A helical minibinder against a DUF3305 domain-containing protein

The starting design was an 82-residue minibinder that laid two helices against a DUF3305 domain-containing protein from Wenzhouxiangella. All structures and binding changes described here came from computational predictions, and none was measured.

Target sequence: MNIERYARRPMTVMMERTGTRWQVIGILPSPAAAAGQRRRELVRDGGDSCIYRWEGLELTLTPDACDDYWFNLTSAQPRLYVICQVDADGEPQPLRITADQDDSVAAEEVEELFYQAAMPASIVLWIKEYVATHYRPGPRKQKIKGKQGDKYRTPFDVKKP

Starting binder sequence: DEEDIIRVFLASILYPYVEDDGVTEEELQQAFDDVAFQFRSYVEEQGEEEGASAEEVERRIRRLADIFKEIAVAAYAYYANR

Predicted structure:
Amino acid sequence: MNIERYARRPMTVMMERTGTRWQVIGILPSPAAAAGQRRRELVRDGGDSCIYRWEGLELTLTPDACDDYWFNLTSAQPRLYVICQVDADGEPQPLRITADQDDSVAAEEVEELFYQAAMPASIVLWIKEYVATHYRPGPRKQKIKGKQGDKYRTPFDVKKP
Amino acid sequence: DEEDIIRVFLASILYPYVEDDGVTEEELQQAFDDVAFQFRSYVEEQGEEEGASAEEVERRIRRLADIFKEIAVAAYAYYANR
């Protein structure tokens, strides 16, 4: 319990290539034994498309993003996001997985790609427990709204791209 | 073949669970439920992008459920005999 307030869960990312186009077709928990170095396996070569399984990725939760997790969890379709870096061959390499939509926006600012999938039910429950443990939405201790970007946010201010 | 893609996807997610001696039956069931839910969501989103009717999407989901039932039976049998 001293890895402080961070929580991690090993995750599998399934990616499909059709021609030159890539998409994520799955973001799912993996068993603990699948953890380790980030790695890829070709699991289907269908001529016109290929499917890869990526292991060694993690979904990490941090206490300071709990408002964002709660926003996601209460949306119509909770999502997970995988953020990818494009390698020298033009192929996306998944780097990190997040339940915080703001991380996907930040990825676009540095020209990283992101993909998304429906949040699995076990992850919904896990994040709900995390938020309940590490976030207490009491009026006085909750100042996250005041910490969004420094002081910009009128209709005539571009707050966030 | 679309069924082969579904089988490969399911096997790729579930295989590490059935091979791991430390995985409980409840964890295997949860893994199966997670993958089934997410894959249904994928099929629904694909249908929307293609402009498929609600009836066509429902037919795809029913076919998916049949394949998932087959795979679940096979995975559970393997787990029970490992």

The binder's first helix covered target strands bearing Met14, Ile25, Leu28, Val43 and Arg44, and reached a loop at Pro31. Its second helix shared Leu28 and touched the target near Ser122 and Arg79. Each variant was compared with the baseline, the best design up to that point. Mutations always refer to the binder.

The first variant, Q30M/D34N, altered the second helix. Gln30 had packed against the target's Ser122, while Asp34 had rested on Pro120 and hydrogen-bonded to Ser122 and the backbone of Ala121 and Ser122. The predicted effect was to reduce binding. Met30 still touched Ser122, but Asn34 lost the bond to Ala121. A carboxylate may suit these backbone NH groups at the start of a target helix better than an amide does.

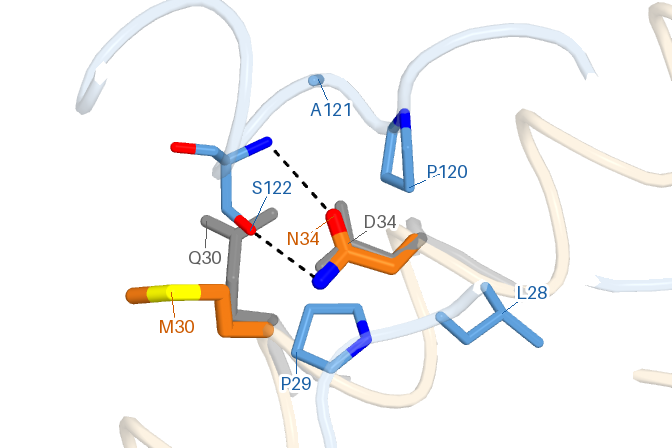
D34N and Q30M near target Pro120, Ala121 and Ser122, with old side chains gray, new ones orange and target residues blue. Each close-up shows one of several predicted models, with close polar atoms joined by dashes; a bond that most other predictions lack is treated as absent in the text.

In I13H/Q30L, the residues replaced were Ile13, which lay on the target's Thr12, Met14 and Leu28, and Gln30, beside its Ser122. Following these mutations, the complex showed impaired binding in the model. His13 kept only Leu28, Leu30 made no steady contact, and the binder's Ser12 left Met14. A polar ring probably covered this greasy patch less well.

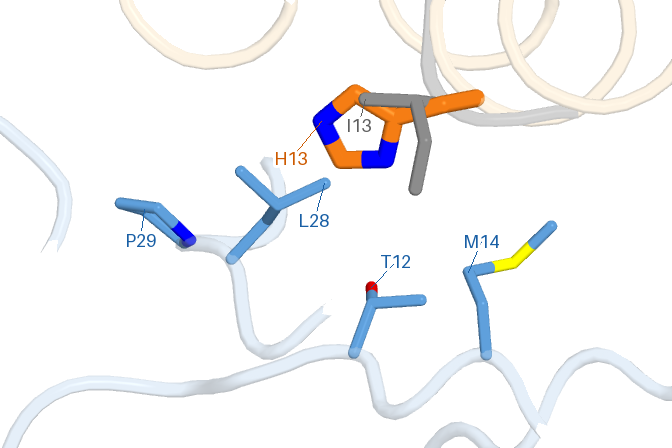
I13H with target Thr12, Met14 and Leu28.

Y17W/Q30E changed Gln30 together with Tyr17, which had hydrogen-bonded to the backbone of the target's Pro29 and packed on Ser30 and Pro31. Binding was expected to increase, and this variant became the baseline. Trp17 gave up the hydrogen bond but covered all three loop residues, Glu30 formed a salt bridge with the target's Arg9, and the binder's Asp20 reached Pro31 and Ala33. Broad aromatic rings pack well on proline, though either mutation could have supplied the gain.

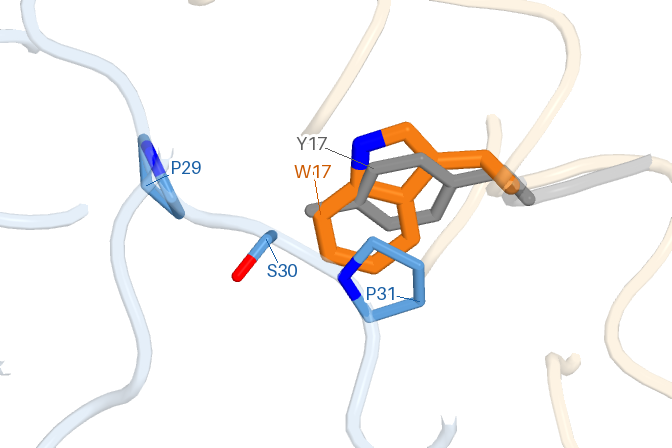
Y17W with target Pro29, Ser30 and Pro31.

S12T/E45N involved both helices. Ser12 had touched the target's Val43 and bonded through its own backbone to Arg53, and Glu45 had formed a salt bridge with the target's Arg79. The predicted outlook for binding was negative. Thr12 added packing on Met14 and Arg53, whereas Asn45 only grazed Gln77 and Arg79. Losing the charge pair may have outweighed the extra packing.

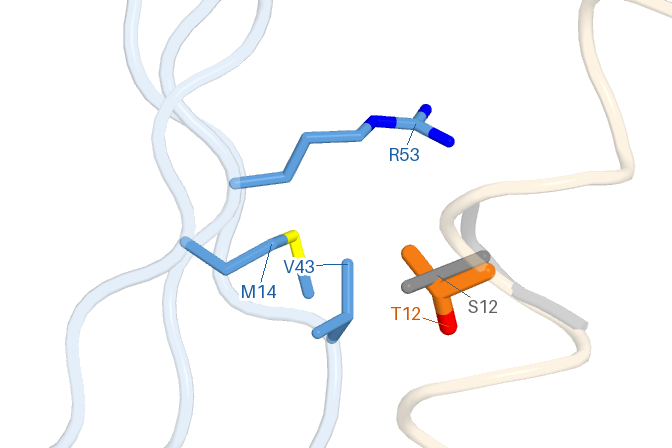
S12T with target Met14, Val43 and Arg53.

E30M/D34M replaced two acids, Glu30 at the target's Arg9 and Asp34 at its Ala121 and Ser122. The mutant was predicted to bind far less avidly than the baseline. No reliable pose emerged, so its contacts could not be read. Methionine can reproduce neither a salt bridge nor aspartate's strong hydrogen bonds, a plausible cause.

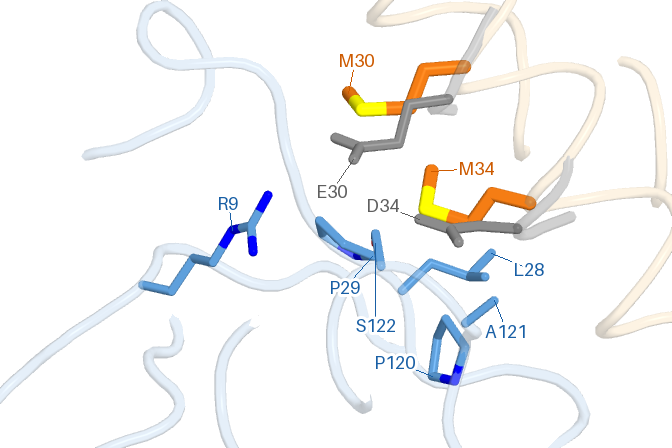
D34M and E30M with target Arg9, Pro120, Ala121 and Ser122.

Q38M/E45F changed Glu45, the partner of the target's Arg79, and Gln38, which had packed on Leu28 and Ala117 and bonded to the backbone of Ile27 and Ala118. The result was a much looser binder in the prediction. Met38 lay on Ile25, Gly26 and Leu28 without those bonds, Phe45 merely brushed Gln23, and the binder's Val35 left Leu28. The lost salt bridge and the disturbed packing could both have contributed.

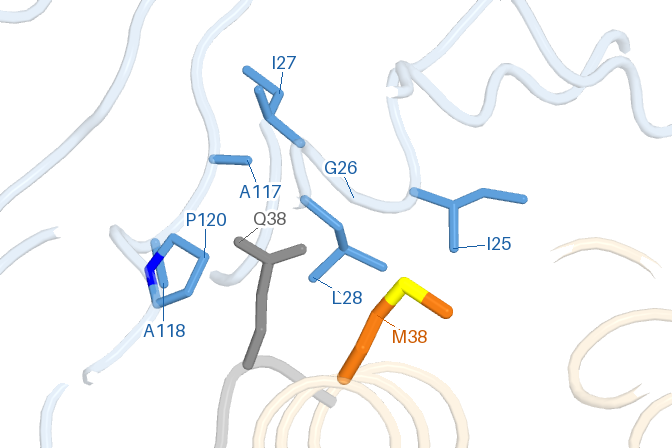
Q38M with target Ile25, Gly26, Ile27, Leu28 and Ala118.

D20W/Q38Y put aromatic rings in place of Gln38, with its bonds to the target backbone, and the loop residue Asp20, which had touched the target's Pro31 and bonded to the backbone of Ala33. Their computed effect was to weaken binding. Trp20 packed on Ala33 and Ala34 without that bond, and Tyr38 bonded to the backbone of Ile25 and touched Ala118. The binder's Val35 again left Leu28, suggesting that a large residue at 38 interfered with neighboring packing.

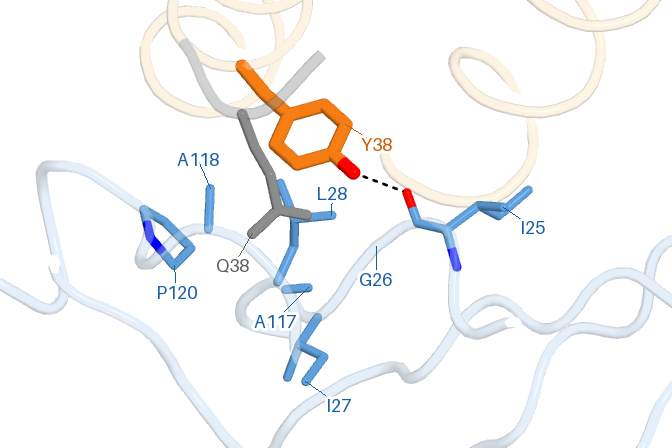
Q38Y with target Ile25, Ile27, Leu28 and Ala118.

W17T/Y42M exchanged Trp17, on the target's Pro29 to Pro31 loop, and Tyr42, which had hydrogen-bonded to the target's Gln23 and packed on Phe156. Afterward the complex showed greatly impaired predicted binding. Met42 settled on Ile25, but Thr17 hardly reached Pro31, and the binder's Pro16 and Asp20 lost their holds on Pro31 and Ala33, respectively. The large ring at 17 seemed to support that whole end of the interface, although Met42 may have shared the blame.

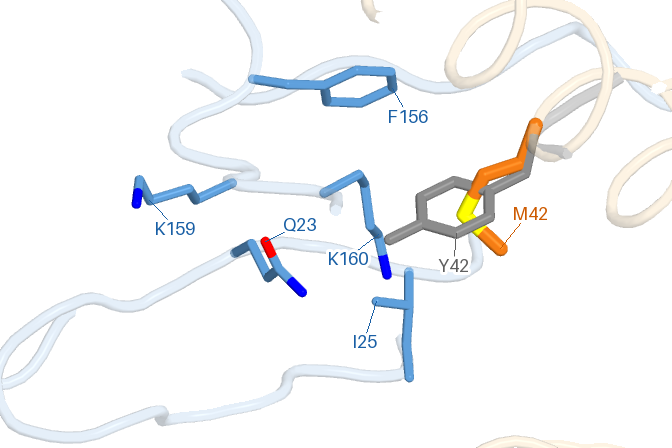
Y42M with target Gln23, Ile25 and Phe156.

I5E/D34S altered Ile5, which had leaned on the target's Arg44, and Asp34, bonded to its Ala121 and Ser122. Binding was expected to fall sharply, and the model found no trustworthy pose. Serine is shorter than aspartate and uncharged, so it may have failed to hold that backbone, but the effect of Glu5 could not be separated.

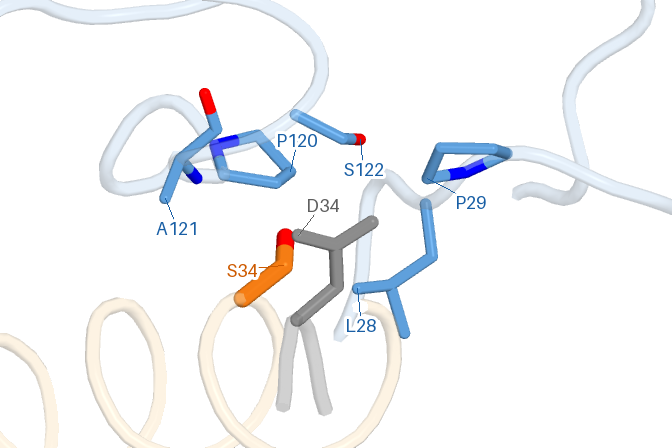
D34S near target Pro120, Ala121 and Ser122, with the variant laid onto the earlier design's pose.

Q38F/E45G returned to Gln38, bonded to the target's Ile27 and Ala118, and Glu45, paired with its Arg79. The computed binding outlook was unfavorable. The pose shifted, with Phe38 on Met14, Ile25, Gly26 and Leu28, Gly45 making no lasting contact, and the binder's Val8 leaving Val43 and Arg44. The ring may have been too bulky for the original arrangement, while glycine removed the salt bridge and tends to destabilize helices.

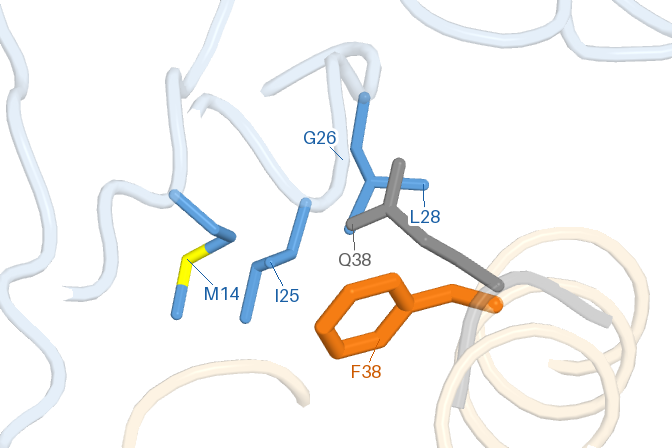
Q38F with target Met14, Ile25, Gly26 and Leu28, with the old binder laid onto the new pose.

V8Q/S12D concerned Val8, which had packed on the target's Val43 and Arg44, and Ser12, which had touched Val43 and Arg53. This mutant was predicted to bind less avidly than the baseline. Gln8 scarcely met Arg44, and Asp12 kept serine's contacts without forming a salt bridge to Arg53. Hydrophobic cover for Val43 was apparently lost with little in return.

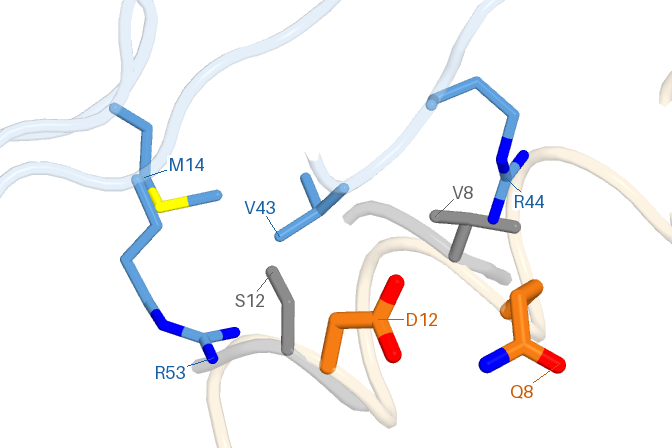
S12D and V8Q with target Met14, Val43, Arg44 and Arg53.

In I5S/Y42F, Ile5 had rested on the target's Arg44, and Tyr42 had contacted its Gln23 and Phe156. The resulting binder was modelled as tighter and became the baseline. Ser5 added a hydrogen bond to Arg44, while Phe42 traded tyrosine's contacts for packing on Ile25. Dropping the hydroxyl may have let the ring settle on that hydrophobic strand residue, though the two mutations were not tested apart.

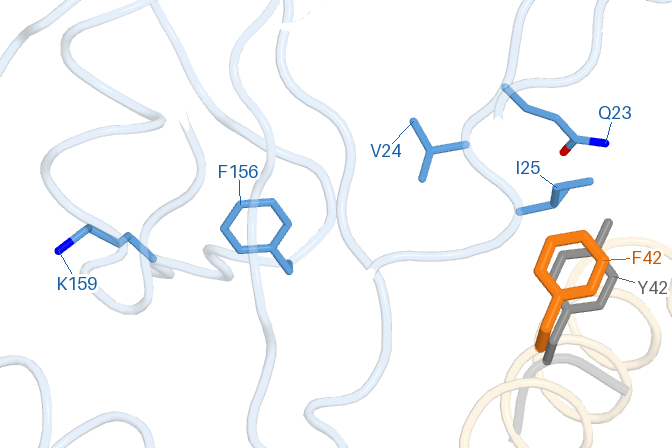
Y42F with target Gln23, Ile25 and Phe156.

S5I/E30Q restored two starting residues, replacing Ser5, bonded to the target's Arg44, and Glu30, paired with its Arg9. This did essentially nothing to predicted binding, and the baseline stayed. Both polar links disappeared, although Ile5 still packed on Arg44 and Gln30 on Ser122. Unless other changes compensated, those links mattered little, hinting that Trp17 and Phe42 had carried the earlier gains.

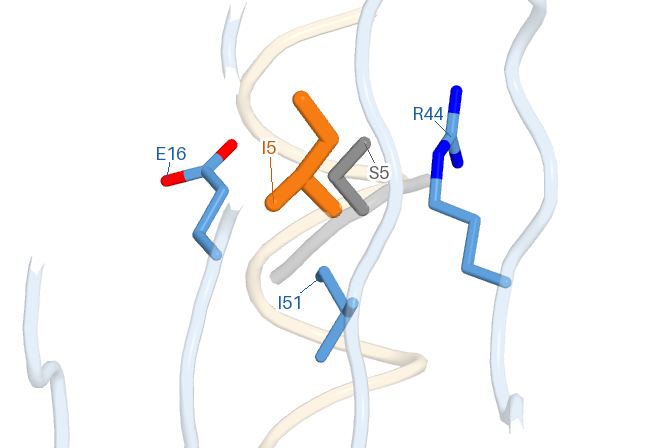
S5I with target Glu16, Arg44 and Ile51.

F9M/Q38V changed Phe9, on the target's Met14 and Ile25, and Gln38, which had packed on Gly26 to Leu28 and Ala117 while bonding to the backbone of Ile27 and Ala118. Following these mutations, predicted binding improved, making this the baseline. Met9 kept both partners and added Ile51, Val38 sat on Leu28 and Pro120, and the binder's Phe39 reached Ile25. Glutamine's hydrogen bonds were thus dispensable here. Compact valine may have fitted where methionine, tyrosine and phenylalanine had not, but flexible Met9 could equally explain the gain.

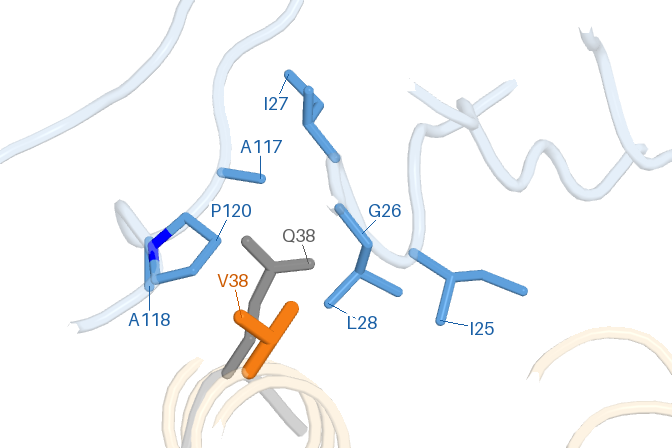
Q38V with target Ile25, Ile27, Leu28 and Pro120.

S5R/E30K placed positive charges at Ser5, bonded to the target's Arg44, and Glu30, which by then only packed on its Ser122. Binding was expected to stay level, so the baseline was kept. Arg5 formed a salt bridge with the target's Glu16 and packed on Arg44 and Ile51, while Lys30 had no steady partner and the binder's Met9 left Met14. Either gains and losses cancelled or both positions were tolerant.

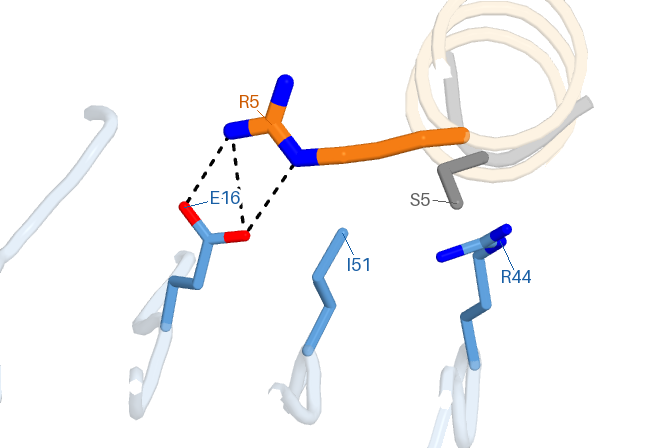
S5R with target Glu16, Arg44 and Ile51.

P16A/E49V changed Pro16, which had packed on the target's Pro31, and Glu49, which had no regular target contact. The predicted outlook was neutral, and the baseline stood. Ala16 only skimmed Pro31 and Val49 remained out of contact, while the binder's Asp20 gained a bond to the backbone of Ala32. Proline's own packing appeared to matter little.

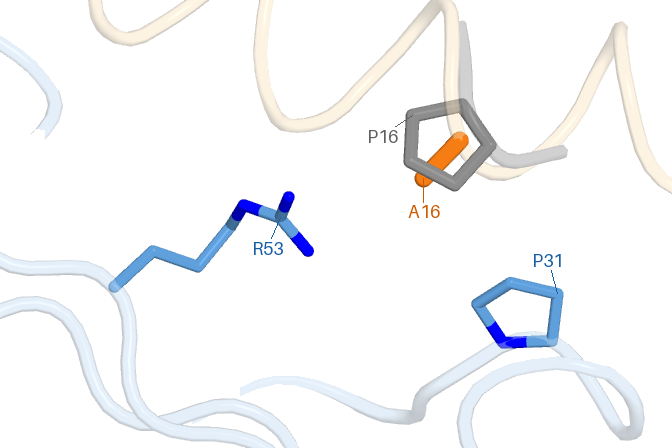
P16A with target Pro31 and Arg53.

The best design overall was therefore the one reached with F9M/Q38V, carrying I5S/F9M/Y17W/Q30E/Q38V/Y42F in all. It was predicted to bind far better than the start, with a confidently modelled interface.

Final binder sequence: DEEDSIRVMLASILYPWVEDDGVTEEELQEAFDDVAFVFRSFVEEQGEEEGASAEEVERRIRRLADIFKEIAVAAYAYYANR

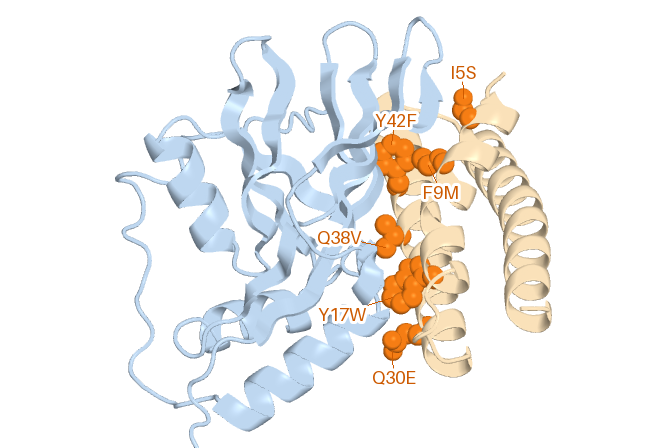
The whole final complex, with the target pale blue, the binder pale orange and side chains that differ from the start as orange spheres.

Since mutations always came in pairs, preferences at single positions remained inferences. The predictions favored a hydrophobic center, with the binder's Met9, Ile13, Val35, Val38, Phe39 and Phe42 covering the target's Met14, Ile25 and Leu28, and Val8 covering Val43. They also favored a large aromatic at binder position 17 against the Pro31 loop, aspartate at 34 for the backbone of Ala121 and Ser122, and glutamate at 45 opposite Arg79. Every variant that replaced either acid fared worse. Binder positions 5, 16, 30 and 49 looked more forgiving, while Ser12 and Asp20 were best left alone. The predictions argued against long or aromatic side chains at 38, polar ones at 8 and 13, and a small one at 17.